# A nanobody at the strands of replication factor A protein 3

The starting design was a 122-residue nanobody whose three binding loops lay against a largely β-stranded surface of replication factor A protein 3 from Zoopagomycota. The structures and binding effects described here were all computed, and none was tested by experiment.

Target sequence: MEKPTPRVNSGMLPQYTNTSVRLVGKVLQVQGTKAILEASDHGKVNIDLMPENNFGTQYVEVIGLVQDGRSIQEYSSCNLGDNFDLGNYNKLVELSQKYQGLFQ

Starting nanobody: QVQLVETGGGLVQAGGSLRLSCAASGNISNALLVGWYRQAPGKQRELVAAIYINGRLKYADSVQGRFTISRDNAKNAVYLQMNSLTPEDTAVYFCNANRLNRANLYYYYEYWGQGTQVTVSS

Numbering runs sequentially along each chain, not by an antibody scheme. The binder's CDR3 ran alongside the target's first five residues, pairing backbone to backbone with Met1, Lys3 and Thr5. CDR1 rested on target Asn18, Leu65 and Tyr75, while CDR2 reached target Gln67, Asp68 and Gln73. Each step mutated the binder and was compared with the current lead, the best design up to that point.

## 1. Tyr107Asn

Tyr107, in CDR3, lay against target Glu2, Lys3 and Pro4. In the model, Tyr107Asn appeared to leave the binder far worse at binding, and it was discarded. No reliable pose emerged. A small polar amide probably could not replace the nonpolar surface that the ring offered to the proline and its neighbors.

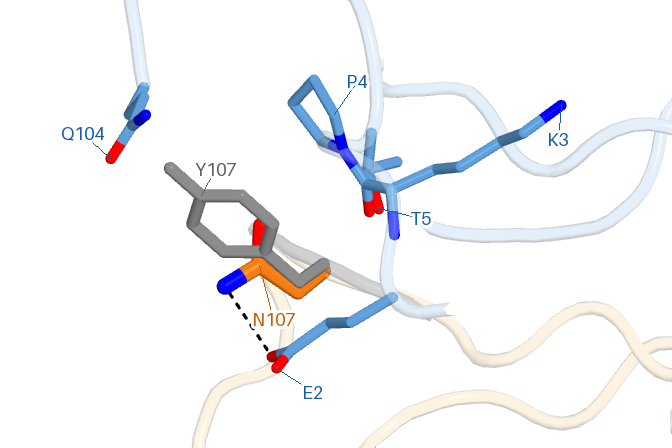
Tyr107Asn near target Glu2, Lys3, Pro4, Thr5 and Gln104, with the old side chain in gray, the new one in orange and target residues in blue. Each close-up shows one of several predicted models, with close polar atoms joined by dashes; some don't hold up in repeat predictions, and the text doesn't count them.

## 2. Tyr107Val and Tyr109Phe

Tyr107 covered target Glu2 through Pro4, and nearby Tyr109 leaned on Glu2. The predicted bottom line was binding essentially unaffected, so the lead stood. Val107 gave up target Pro4 but kept Glu2 and Lys3, and its backbone hydrogen-bonded to Thr5. Phe109 still met target Glu2, although binder Asn101 lost its hydrogen bond there. Nonpolar character may have mattered more at 107 than the ring itself.

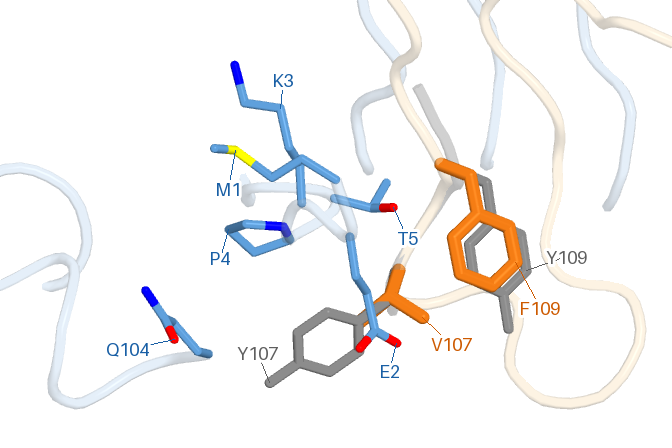
Tyr107Val and Tyr109Phe beside target Met1 through Thr5 and Gln104.

## 3. Tyr52Phe, Tyr108Gly and Tyr109Glu

In CDR2, Tyr52 hydrogen-bonded to target Asn18 and touched Leu65 and Gln67. Tyr108 paired with the backbone of target Lys3 and covered Pro4 and Ser20, while Tyr109 met Glu2. These mutations rendered the modeled binder far less sticky and were dropped. The complex could not be placed with confidence. The missing hydroxyl, a flexible glycine in the paired segment, or an acid beside target Glu2 could each have contributed.

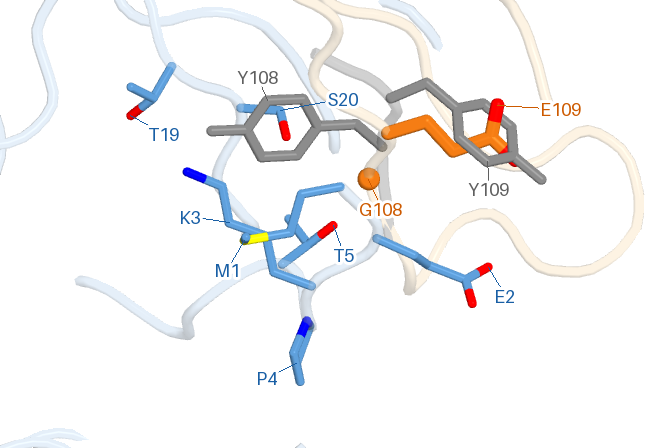
Tyr108Gly and Tyr109Glu with target Met1 through Thr5, Thr19 and Ser20.

## 4. Tyr109Gly

Tyr109 had target Glu2 as its only partner. Removing its side chain made predicted binding no different, and the lead was retained. Gly109 merely grazed target Met1 and Glu2, and binder Tyr107 left Glu2. Meanwhile binder Leu32 reached target Gly64, and binder Asn98 reached Ser20 and Leu65. The ring at 109 thus seemed dispensable.

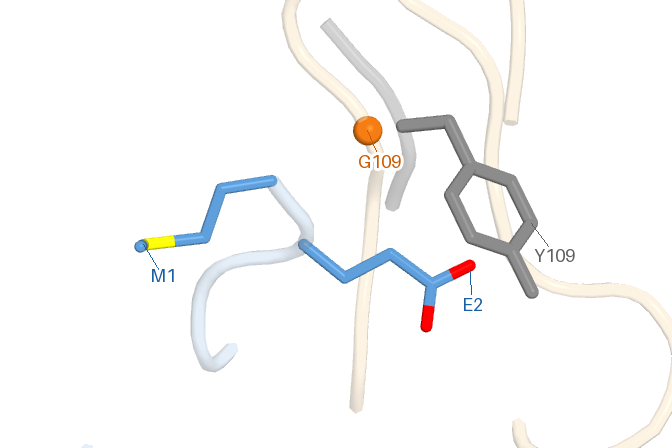
Tyr109Gly next to target Met1 and Glu2.

## 5. Arg56Tyr, Tyr107Phe and Glu110Tyr

Arg56, in CDR2, brushed target Gln67 and Asp68, and Tyr107 lay over Glu2 through Pro4. Glu110 paired with the backbone of target Met1 and formed a salt bridge with Lys3. Introducing all three mutations brought a steep decline in predicted binding, and none was kept. With no dependable pose, the cause remained open. Even the conservative Tyr107Phe could not be judged apart from the two charge-to-ring exchanges.

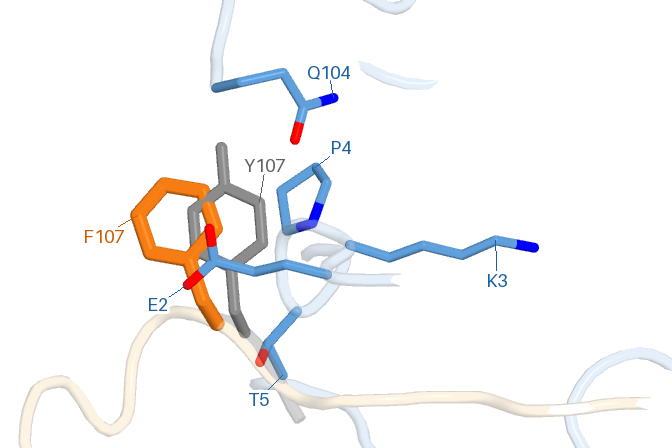
Tyr107Phe near target Glu2 through Thr5 and Gln104.

## 6. Leu100Ile

Leu100, in CDR3, sat against the ring of target Tyr75. In the model, Leu100Ile appeared to leave the binder better at binding, and this design became the current lead. Ile100 kept the same partner. Binder Tyr108 gained contact with target Thr5 and Thr19, while binder Asn54 eased away from Gln73. Isoleucine branches closer to the backbone than leucine, which may have steadied the loop while preserving a nonpolar face for the ring.

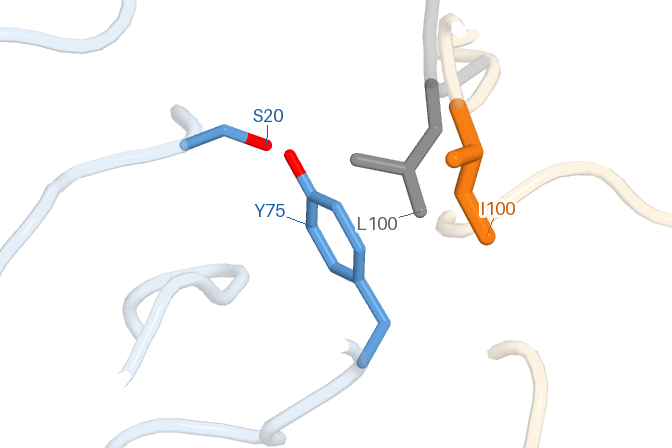
Leu100Ile with target Ser20 and Tyr75.

## 7. Lys58Glu, Tyr106Leu and Tyr107Lys

Lys58, in CDR2, formed a salt bridge with target Asp68. Tyr106 bonded through its backbone to target Thr5 and leaned on Arg22, and Tyr107 covered Glu2 through Pro4. The computed verdict was much poorer binding, and the set was rejected. No trustworthy pose was found. Glu58 would have faced a like charge and Lys107 would have approached target Lys3, so repulsion was plausible, though unproven for either.

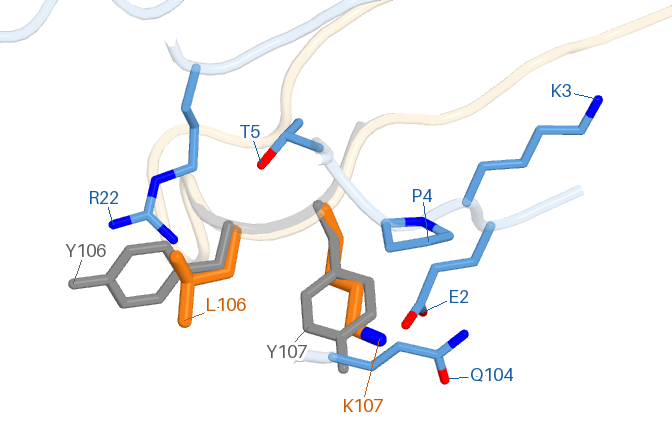
Tyr106Leu and Tyr107Lys with target Glu2 through Thr5, Arg22 and Gln104.

## 8. Glu110Val

Glu110 held target Met1 by backbone pairing and Lys3 by both close contact and a salt bridge. Glu110Val rendered the modeled binder no more or less sticky, so the lead stayed. Val110 lost the salt bridge but preserved the other interactions, and binder Asn54 settled back against target Gln73. The charge was apparently optional, perhaps because valine suits an extended backbone and can rest on the hydrocarbon part of lysine.

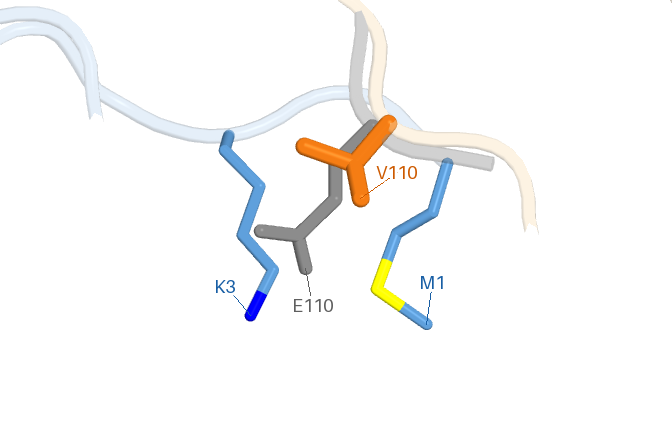
Glu110Val beside target Met1 and Lys3.

## 9. Ile100Trp and Glu110Phe

Ile100 touched target Tyr75, and Glu110 engaged Met1 and Lys3. Placing aromatic rings at both positions made predicted binding weaker, and the pair was set aside. Trp100 still met target Tyr75, Phe110 kept all but the salt bridge, and binder Tyr107 gained a hydrogen bond to target Gln104. These contacts did not explain the decline, since step 8 had tolerated losing that bridge. Excess bulk at either site was a possibility.

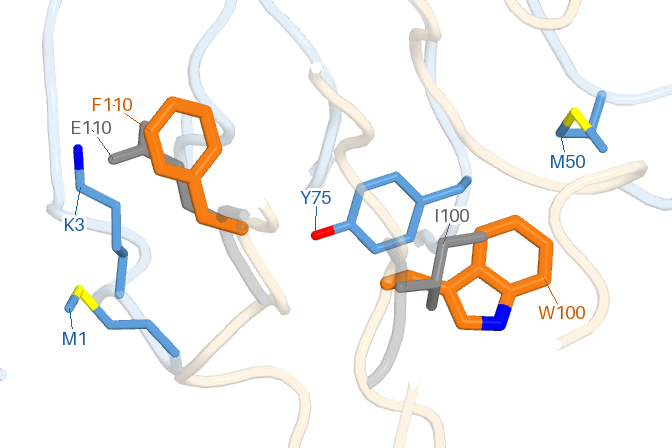
Ile100Trp and Glu110Phe with target Met1, Lys3, Met50 and Tyr75.

## 10. Asn54Leu and Glu110Asp

Asn54, in CDR2, hydrogen-bonded to target Gln73, while Glu110 paired with Met1 and bridged to Lys3. Introducing the two mutations gave an improvement in predicted binding, and both entered the current lead.

Leu54 traded the hydrogen bond for contact with target Met50 and Gln73, and binder Ile53 also reached Met50. Asp110 preserved the glutamate's interactions. Elsewhere, binder Leu32 met target Gly64 and binder Asn98 bonded to Ser20, while binder Leu105 lost its bond to Thr5. Covering the nonpolar methionine was an attractive explanation, but neither mutation was tried alone.

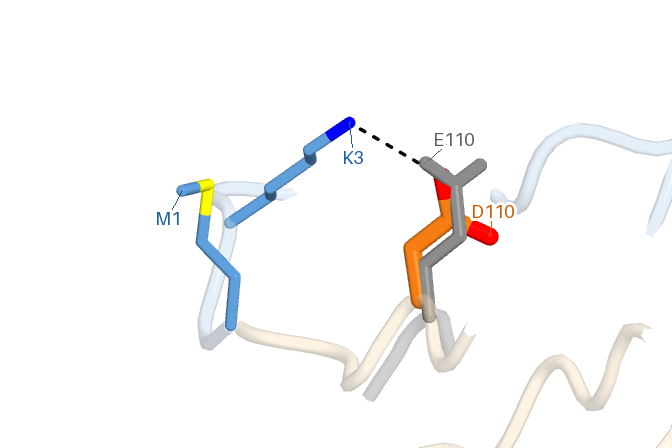
Glu110Asp beside target Met1 and Lys3.

## 11. Leu32Ile and Ile53Gln

Leu32, in CDR1, nestled against target Gly64, Leu65 and Tyr75, and Ile53 lay on Met50 and Gln73. In the model, the pair appeared to leave the binder far worse at binding, and it was abandoned. Ile32 lost target Gly64, and Gln53 only skimmed Met50. Binder Asn98 also let go of target Asn18, Ser20 and Leu65. A polar group by the methionine, or altered branching at 32, may have unsettled the surrounding interface.

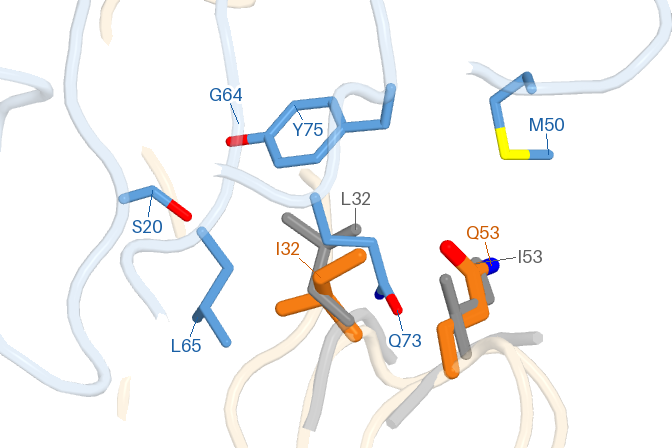
Leu32Ile and Ile53Gln among target Ser20, Met50, Gly64, Leu65, Gln73 and Tyr75.

## 12. Tyr111Gly

Tyr111, at the end of CDR3, made only glancing contact with target Met1. The predicted bottom line on Tyr111Gly was poorer binding, so the tyrosine stayed. Gly111 had no lasting partner. Although small contacts formed elsewhere, binder Tyr106 lost its backbone hydrogen bonds to target Thr5. The ring may have supported the loop's shape, with glycine allowing the paired segment to loosen.

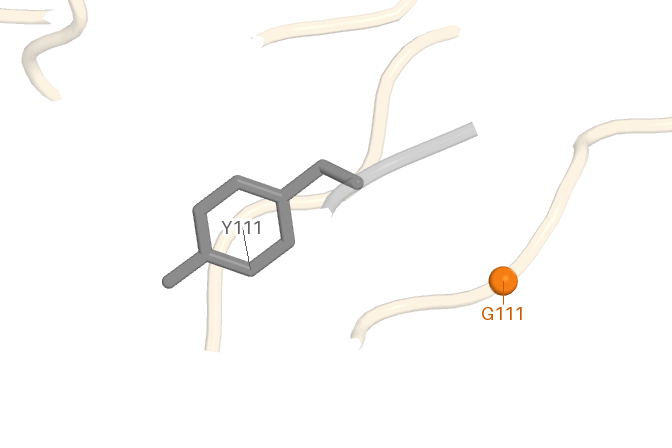
Tyr111Gly, with the old binder laid onto the new pose and no target residue close enough to draw.

## 13. Ile53Leu, Tyr106Asp and Asp110Val

Ile53 touched target Met50 and Gln73. Tyr106 bonded to target Thr5 and rested on Arg22 and Ile63, and Asp110 engaged Met1 and Lys3. The three mutations rendered the modeled binder stickier, and all passed into the current lead.

Asp106 kept the backbone bonds and formed a salt bridge with target Arg22, while the backbone of binder Leu105 bonded to Thr5 and Arg22. Leu53 retained target Met50, and Val110 gave up the bridge to Lys3. Binder Asn98 lost its contacts with target Ser20 and Leu65. Matching the arginine's charge plausibly helped, although its share could not be isolated.

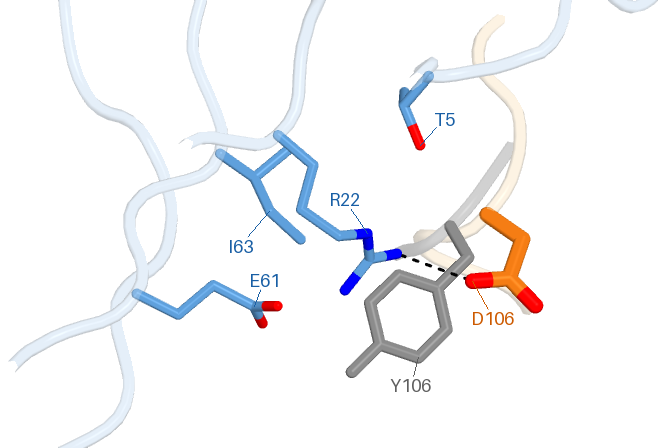
Tyr106Asp with target Thr5, Arg22, Glu61 and Ile63.

## 14. Leu33Ile and Tyr107His

Leu33, in CDR1, contacted target Asn18 and Leu65, and Tyr107 covered Glu2 through Pro4. Together the mutations made predicted binding weaker, and neither was adopted. Both new residues kept the old partners. Binder Asn101 lost its bond to target Glu2, while the backbones of binder Leu32 and Leu54 bonded to Gln73. The contacts gave no clear explanation, though histidine's polarity would fit the pattern seen with asparagine at 107.

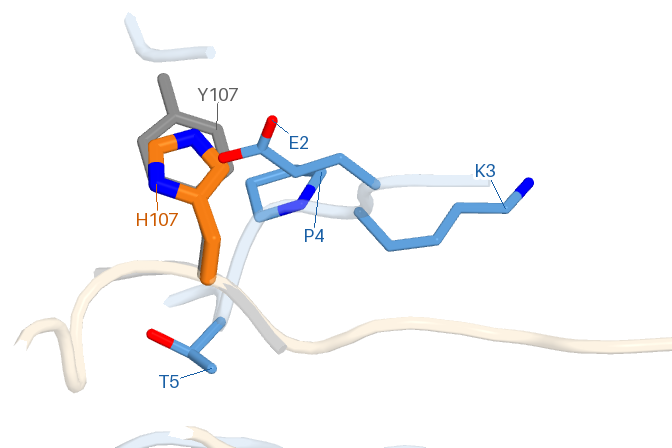
Tyr107His against target Glu2 through Thr5.

## 15. Leu32Phe

Leu32 now rested on target Leu65 and Tyr75. Introducing Leu32Phe produced no real shift in predicted binding, and leucine was kept. The ring reached further, to target Thr19 and Ser20. However, binder Leu33 left target Leu65, Asn101 lost its bond to Glu2, and Asp106 lost a bond to Thr5. The gains and losses apparently canceled.

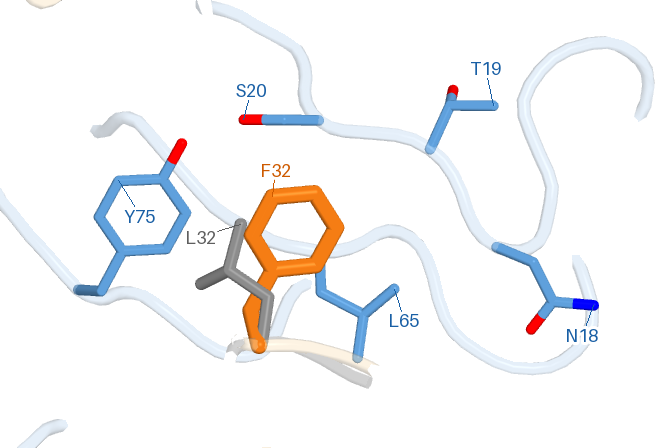
Leu32Phe among target Asn18, Thr19, Ser20, Leu65 and Tyr75.

## 16. Leu32Phe and Arg102Tyr

Leu32 lay on target Leu65 and Tyr75, while Arg102, in CDR3, scarcely reached Tyr75. In the model, this pair appeared to leave the binder no better or worse at binding, and the lead held. Phe32 repeated the trade of step 15, and Tyr102 stayed as peripheral as the arginine, suggesting that this side chain contributed little.

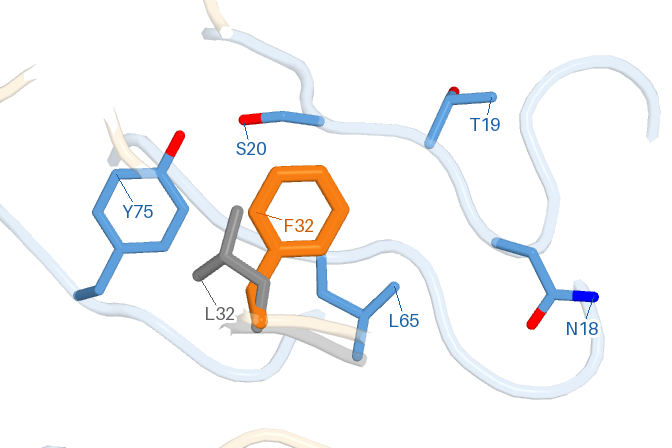
Leu32Phe with target Asn18 through Ser20, Leu65 and Tyr75.

## 17. Arg56Lys and Tyr109His

Arg56 by now hydrogen-bonded to target Gln67, and Tyr109 leaned on Glu2. The computed verdict was poorer binding, and both mutations were dropped. Lys56 switched to a salt bridge with target Asp68. His109 bonded to target Glu2 as binder Asn101 released it, and binder Tyr108 lost Thr19. The new polar pairs may simply have displaced useful ones, but the contacts did not settle the cause.

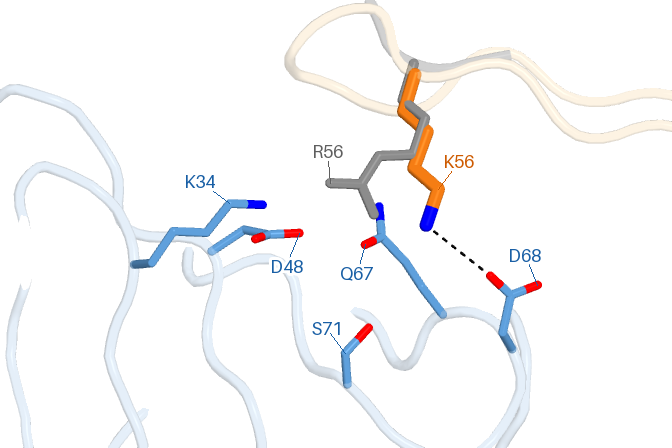
Arg56Lys with target Lys34, Asp48, Gln67, Asp68 and Ser71.

## 18. Asn98Gly

Asn98, at the base of CDR3, hydrogen-bonded to the backbone of target Asn18. Asn98Gly rendered the modeled binder far less sticky and was rejected. Gly98 held no persistent contact, and binder Tyr108 slipped off target Pro4. The amide probably anchored the loop, and glycine both removed that anchor and added flexibility.

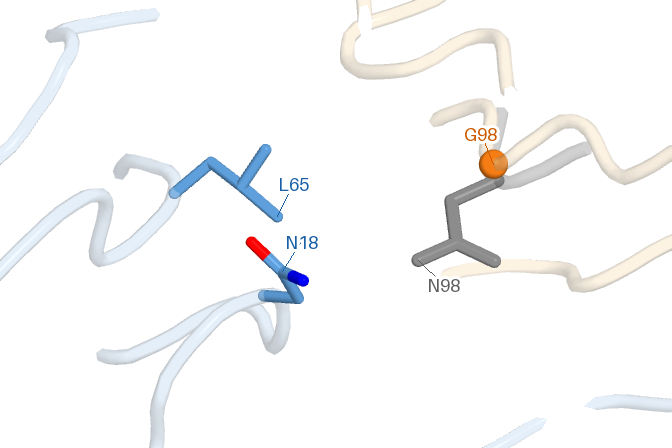
Asn98Gly near target Asn18 and Leu65.

## What this target wanted from a binder

The best design came from step 13 and differed from the start by Ile53Leu, Asn54Leu, Leu100Ile, Tyr106Asp and Glu110Val. It was predicted to bind far better, with a confidently modeled interface.

Final nanobody: QVQLVETGGGLVQAGGSLRLSCAASGNISNALLVGWYRQAPGKQRELVAAIYLLGRLKYADSVQGRFTISRDNAKNAVYLQMNSLTPEDTAVYFCNANRINRANLDYYYVYWGQGTQVTVSS

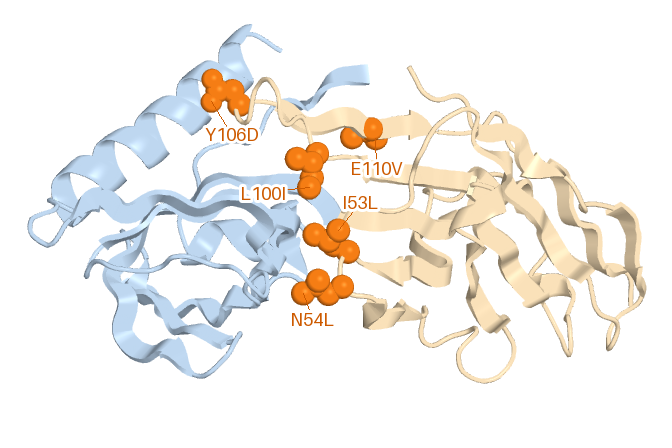
The final complex, with the target in pale blue, the binder in pale orange and side chains that differ from the start as orange spheres.

The predictions favored a well-supported CDR3 whose backbone paired with target Thr5, Lys3 and Met1 through binder positions 106, 108 and 110. They favored asparagine at 98 to hold the backbone of target Asn18, isoleucine at 100 against Tyr75, and a side chain with nonpolar surface at 107. Tyr108 covered much of the adjoining target surface, though it was never changed alone. Positions 102 and 109 were more forgiving, and 110 accepted an acid or valine.

The favored combinations also placed binder leucines at 53 and 54 over target Met50 and aspartate at 106 opposite Arg22. They retained binder Leu32, Leu33 and Tyr52 around target Leu65, with Arg56 and Lys58 facing Gln67 and Asp68.

The predictions argued most directly against glycine at binder positions 98 or 111 and asparagine at 107. Less certainly, because other mutations came with them, they disfavored a polar residue at 53, large rings at 100 or 110, and charges placed beside like charges on the target.